Substitutions in a minibinder against a Leuconostoc lactis protein

The binder covers a surface of the target, a glycerophosphodiester phosphodiesterase family protein from Leuconostoc lactis, where leucine-rich strands lie beside a helix bearing valine, lysine and histidine. All structures and binding outcomes here are computed, not measured.

Target sequence: MLPLGVNWLETDIDMTSDGHLVLIHDSKVDRTSNGNGTVNHNSLMGLQKLDFGQWFEPSFTGERIVTLDWLIDFINEHHINVNFELKTNVRGEQENFYLMRLHQAIHRINRENQIIVSSFDVKLLKKFHDLMPKITIGLLLAEPISDNTVAPARSVPPTSILMLMASLKQPSNCY

Starting minibinder, 69 residues: MTKINPEAVSRVVKEALDVGLIEPAEGEEYIFKIGDYELTVRMDADGDVYLEIFDADGDLVYASNLNDL

Backbone model:
Amino acid sequence: MLPLGVNWLETDIDMTSDGHLVLIHDSKVDRTSNGNGTVNHNSLMGLQKLDFGQWFEPSFTGERIVTLDWLIDFINEHHINVNFELKTNVRGEQENFYLMRLHQAIHRINRENQIIVSSFDVKLLKKFHDLMPKITIGLLLAEPISDNTVAPARSVPPTSILMLMASLKQPSNCY
Amino acid sequence: MTKINPEAVSRVVKEALDVGLIEPAEGEEYIFKIGDYELTVRMDADGDVYLEIFDADGDLVYASNLNDL
């Protein structure tokens, strides 16, 4: 029997042009807000002016983008476990900055909270793992994938996302 | 119960091996969980790295030499 009262949140983390981590699924804001363009090309202040609620339902008009900093406070207050999905397309120094900001944020989460970091991007996970080797990682893959196996019609089967949670089993006979 | 595609899983694990996310040594074993399946990755005495996938009953349902991928 699994422990009762354990709450998990899964969320996608991306980075603004000025280096702030935000919670957003899409790389562009067009579908989920009244703005346009990519998360990586907008400053935090610019994104905070956008309405992220009306697209879902008019009663949610005025909802703003959520920052990772806010989420950390929420997680600690409510004793929530979290799976952070890494999904940024930045490279070079910006990728290292993204990982450093995430590393700093994770250090602010209370020790009793469980943390998983997951991604479809194995190289990004490797870089994260090098920074925080004790955090459980998850390798993501999409299955089944409908490439050209169905007619050109828009009827594509749903894709399942699977996560391989890795652990290292110690050798049994250490002297 | 989620169906898995062993070949697709093998490719993701192979990528993890190639980039050094997992670094098996003789006597070490990496374990992955995916649904009710359990995967193991280990290095044999010859330096070959094997992936094995076990179902919920503990039966081996797939094996691959990752050096061959």

Each variant is compared with the parent sequence, the best design so far. Substitutions are always in the binder.

The first variant combines E15Y, L21A and I34F. In the binder, helix residue Glu15 rests on target Val122, loop residue Leu21 on target Leu125, Lys126, His129 and Ile137, and strand residue Ile34 on target Leu162 and Leu164. With these changes, predicted affinity falls sharply. No reliable pose emerges, so contacts cannot show which substitution matters.

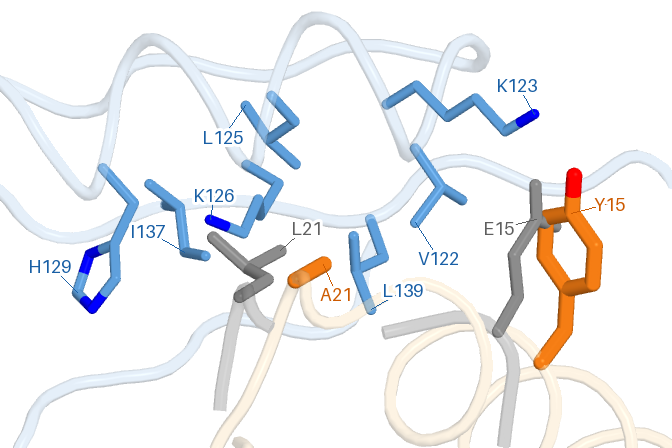
L21A and E15Y near target Val122, Lys126 and Ile137, with old side chains gray, new ones orange and target residues blue. The close-ups each come from a single predicted structure, whose polar contacts are dashed; the text follows the consensus of the predictions, so the two can differ.

E15Y is next paired with I34V, again altering the side chains that meet target Val122, Leu162 and Leu164. The predicted effect on binding is strongly negative, and the binder cannot be placed with confidence. The shared E15Y is a suspect, but both variants also change position 34.

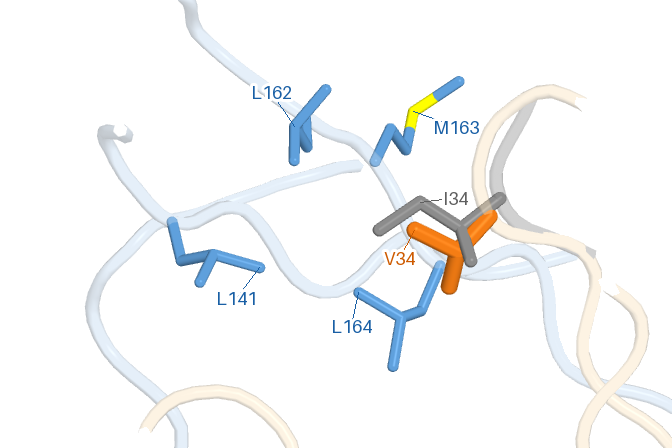
I34V near target Leu162 and Leu164, with the variant laid onto the parent's pose.

V12L enlarges a helix residue touching target Leu139, while K33Q uncharges a strand residue whose backbone hydrogen bonds to that of target Met165. This variant shows improved predicted binding and becomes the parent sequence. Leu12 reaches target Leu164 as well as Leu139, Gln33 keeps the backbone bond, and binder Asn5 gains a hydrogen bond to target Glu143. The longer leucine plausibly fills hydrophobic space better, though neither substitution is tested alone.

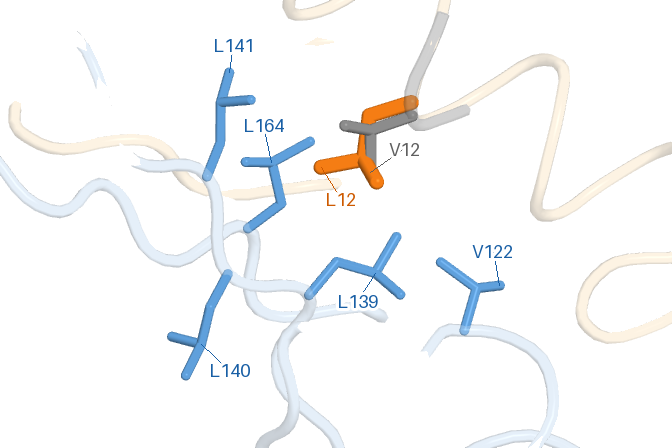
V12L beside target Leu139 and Leu164.

E15L makes the residue on target Val122 hydrophobic, and G27A adds a methyl group to a loop that grazes target Gln170, Pro171 and Asn173. The binder's computed affinity drops steeply. With no dependable pose, the cause remains open.

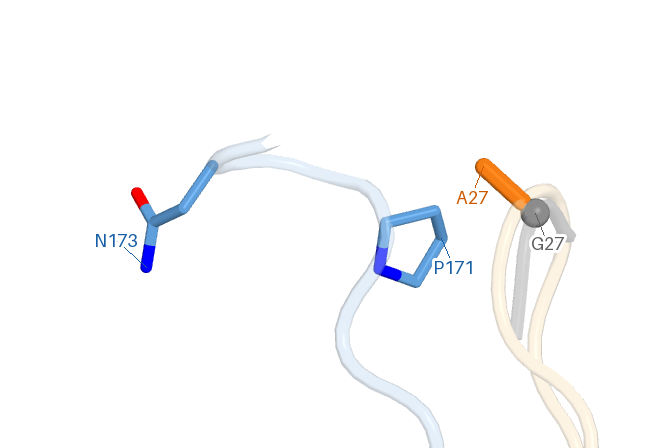
G27A near target Pro171 and Asn173.

F32R and Q33L alter the first strand, where Phe32 lies on target Leu139, Leu164 and Ala166 and Gln33 pairs with the backbone of target Met165. The modelled effect on binding is negative. Arg32 takes over the backbone bond and Leu33 meets target Leu164, while binder Asn5, Leu21 and Glu29 lose contacts with target Glu143, Leu125 and Lys169, respectively. The strand seems to slip by one residue, perhaps to keep a charge off the leucines.

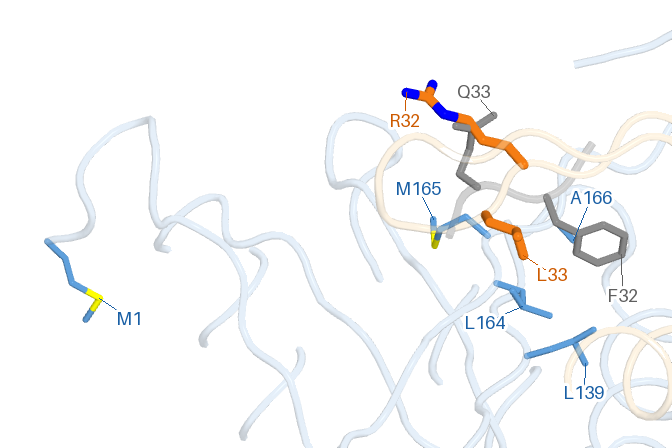
F32R and Q33L near target Leu139, Leu164 and Met165.

E29D, I31E and I34A come together. Binder Glu29 forms a backbone hydrogen bond with target Lys169, Ile31 bonds to target Ser167 and leans on Lys169, and Ile34 touches target Leu162 and Leu164. The variant shows improved computed binding and is carried forward as the parent sequence. Asp29 and Glu31 now only brush the target, Ala34 keeps both leucine contacts, and binder Ala8 gains one with target Leu141. A smaller residue at 34 may let the helix settle closer, but the contacts do not establish what outweighs the lost hydrogen bonds.

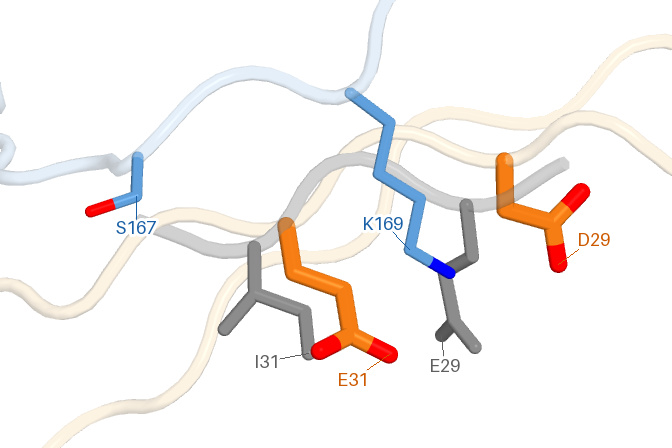
I31E and E29D near target Ser167 and Lys169.

The next substitutions are A8R, F32I and Y37N. Helix residue Ala8 sits on target Leu141, Phe32 now covers target Leu139, Leu164, Met165 and Ala166, and Tyr37, in the binder's second strand, has no consistent contact. Expected affinity falls greatly. The binder shifts: Arg8 meets target Phe120, Ile32 retains only Leu164, and binder Leu12 and Val19 lose target Leu139 and Lys123. Arginine may be too large for the place alanine occupies.

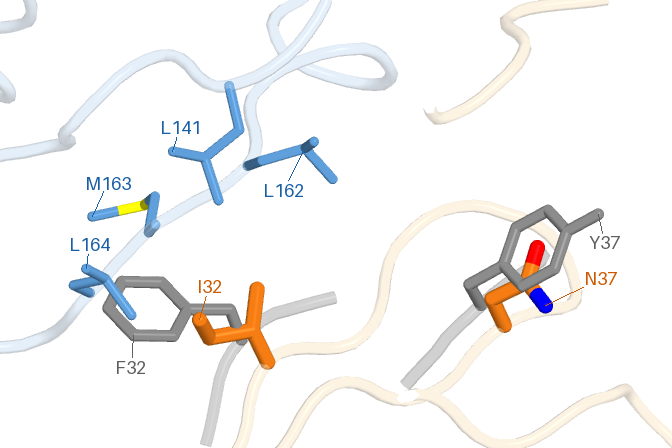
F32I and Y37N with target Leu141, Leu162 and Leu164, the old binder laid onto the new pose.

V19A and G35Q now accompany F32I. Besides the ring on the target's strands, this changes helix residue Val19, against target Lys123 and Lys126, and loop residue Gly35, which skims target Leu162 and Met163. The predicted effect on binding is negative. Gln35 gains packing against target Leu162, but Ala19 makes only glancing contact and Ile32 misses target Leu139 and Met165. Both smaller side chains probably leave surface uncovered.

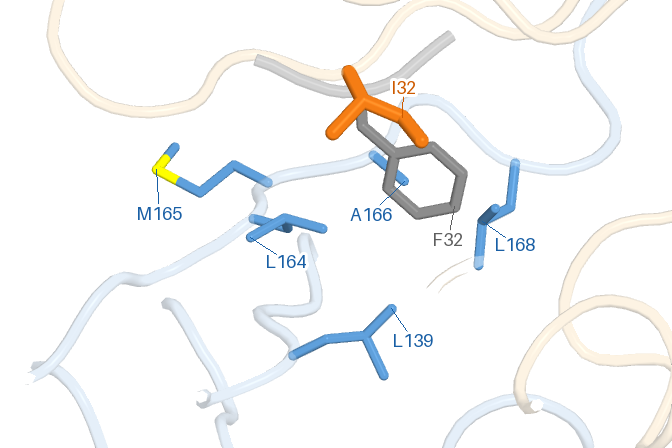
F32I near target Leu139, Leu164 and Ala166.

L21G, E28R and Q33N replace the leucine on target Lys126, His129 and Ile137, a loop glutamate with no regular partner, and the glutamine paired with target Met165. The variant shows greatly reduced predicted binding and has no trustworthy pose. As with L21A, removing the leucine may cost the loop its anchor, although the other substitutions could contribute.

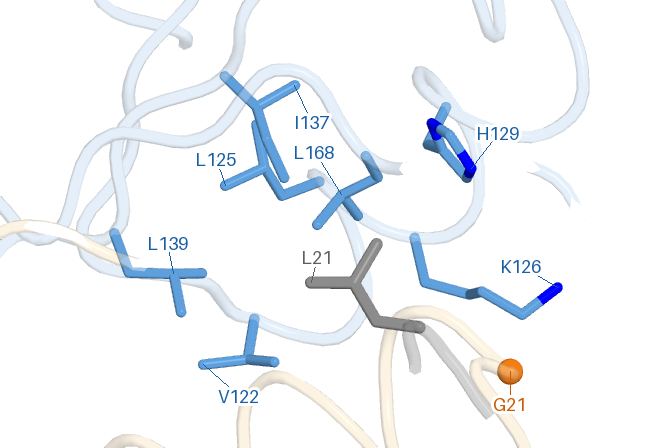
L21G near target Lys126, His129 and Ile137, with the variant laid onto the parent's pose.

A8R and Y30F change the alanine on target Leu141 and a strand tyrosine that lightly touches target Leu168. Modelled affinity falls sharply. Arg8 again meets target Phe120 in a shifted pose, Phe30 has no stable contact, and binder Leu12, Val19 and Leu21 lose target Leu139, Lys123 and Ile137, respectively. The repeated shift points toward the arginine.

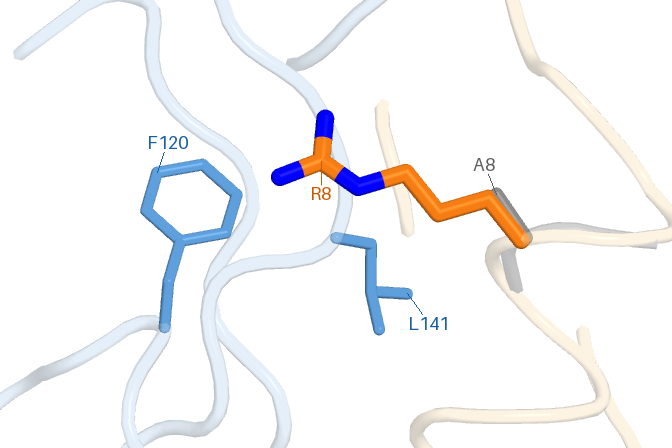
A8R near target Phe120 and Leu141, with the old binder laid onto the new pose.

V19A shortens the side chain on target Lys123 and Lys126, and I22F alters a loop residue without lasting target contact. The computed effect on binding is negative. Phe22 reaches target Met165 and binder Glu28 forms a salt bridge with target Lys169, but Ala19 scarcely reaches the target helix, and binder Ala8 and Phe32 lose target Leu141 and Leu164. The new contacts apparently do not repay the lost packing.

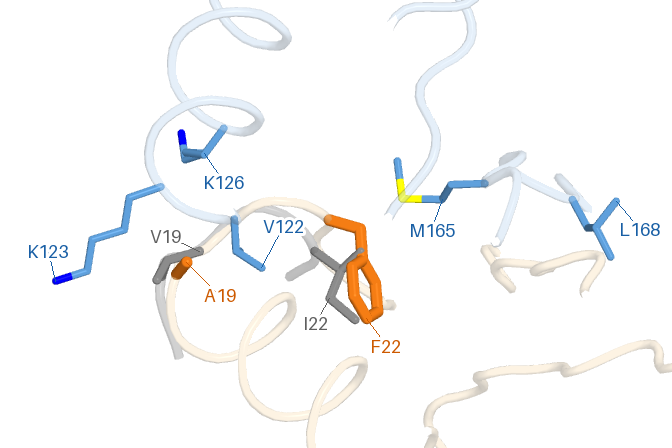
V19A and I22F near target Lys123, Lys126 and Met165.

A8R is then combined with I22F, changing the alanine on target Leu141 and the same unengaged loop isoleucine. This variant shows much weaker predicted binding. The binder adopts a different pose, in which neither new residue holds a target contact. Since I22F appeared previously without such a move, Arg8 is the likelier cause.

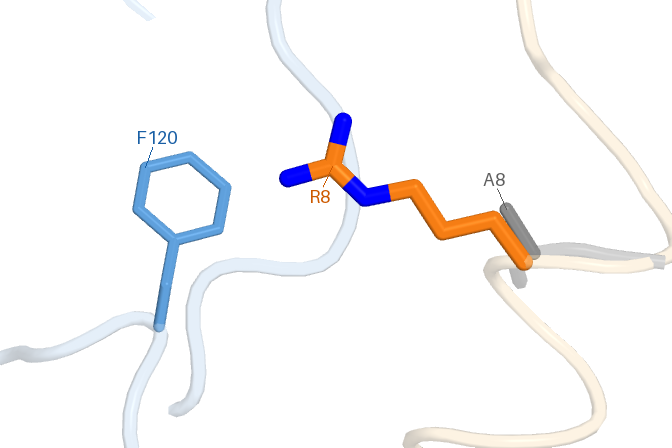
A8R and target Phe120, with the old binder laid onto the new pose.

E15D shortens the side chain on target Val122, I22K adds charge to the loop, and F32E replaces the ring over target Leu139 and Leu164. Predicted affinity drops far below that of the parent sequence, and placement is uncertain. A carboxylate would probably be costly to bury among leucines, though its effect is not isolated.

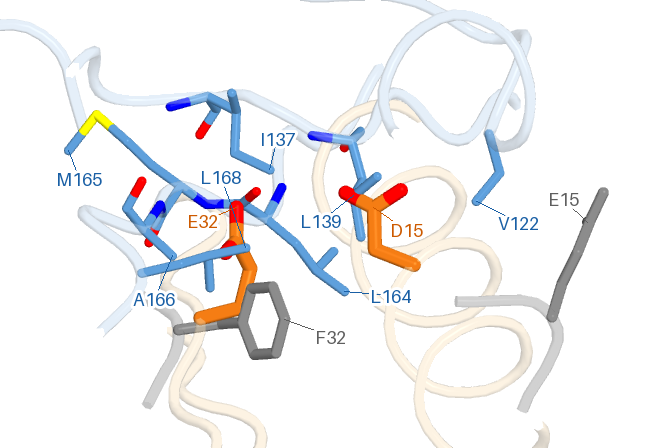
F32E and E15D near target Val122, Leu139 and Leu164, with the variant laid onto the parent's pose.

G20F and L21F put rings at neighboring loop positions, where Gly20 grazes target Lys126 and Leu21 nestles against Lys126, His129 and Ile137. The expected effect on binding is strongly negative. Phe20 takes over the leucine's site, leaving Phe21 without a steady partner. The pose shifts, separating binder Ala8 from target Leu141, and binder Leu12 and Phe32 from target Leu139. The added bulk seems to pull the binder out of position.

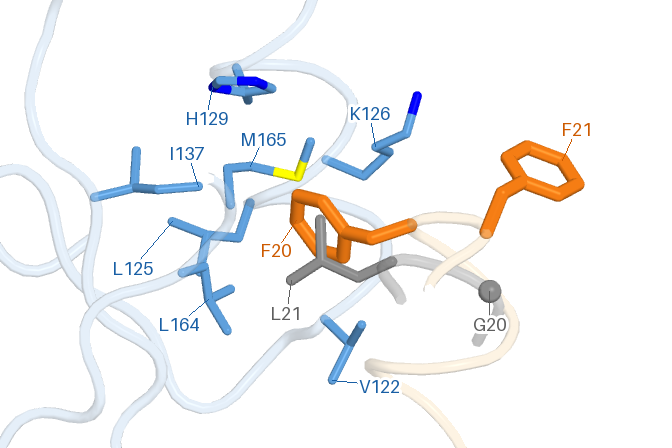
G20F and L21F near target Lys126, His129 and Ile137.

E15L, V19L and G20S all face the target helix, where binder Glu15 meets Val122, Val19 meets Lys123 and Lys126, and Gly20 skims Lys126. The variant shows greatly reduced computed binding. Leu15 still touches target Val122, Leu19 trades target Lys126 for Val122, Ser20 makes a backbone hydrogen bond to Lys126, and binder Glu31 gains a salt bridge with target Lys169. These contacts do not explain so large a loss.

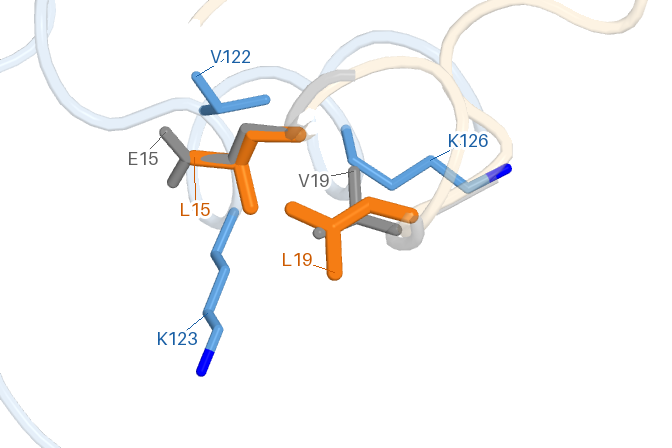
V19L and E15L beside target Val122, Lys123 and Lys126.

The best design carries V12L, E29D, I31E, K33Q and I34A. It has a confidently modelled interface and is predicted to bind far better than the starting design.

Final sequence: MTKINPEAVSRLVKEALDVGLIEPAEGEDYEFQAGDYELTVRMDADGDVYLEIFDADGDLVYASNLNDL

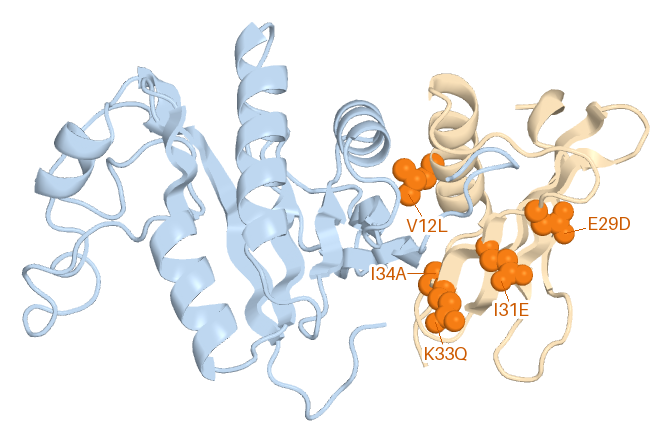
The final complex, with the target pale blue, the binder pale orange and side chains that differ from the start as orange spheres.

Against this target, the predictions favor closely fitted hydrophobic side chains over the strands: binder Ala8 on target Leu141, Leu12 on Leu139 and Leu164, the Phe32 ring across Leu139 and Leu164 through Ala166, and a small Ala34 on Leu162 and Leu164. Binder Ile4 and Leu39 add packing on target Leu162 and Leu164, while binder Asn5 and the Gln33 backbone hydrogen bond to target Glu143 and Met165. Facing the target helix, they favor Val19 and Leu21, which likely use the nonpolar stems of the lysines, and Glu15, since every variant replacing it fares far worse for unclear reasons.

The predictions disfavor arginine at binder position 8, charged or smaller residues at 32, truncation at 19 or 21, and paired rings at 20 and 21. Because the substitutions come in groups, these preferences are inferences. Overall, preserving the hydrophobic fit appears to matter more than adding salt bridges at its edge.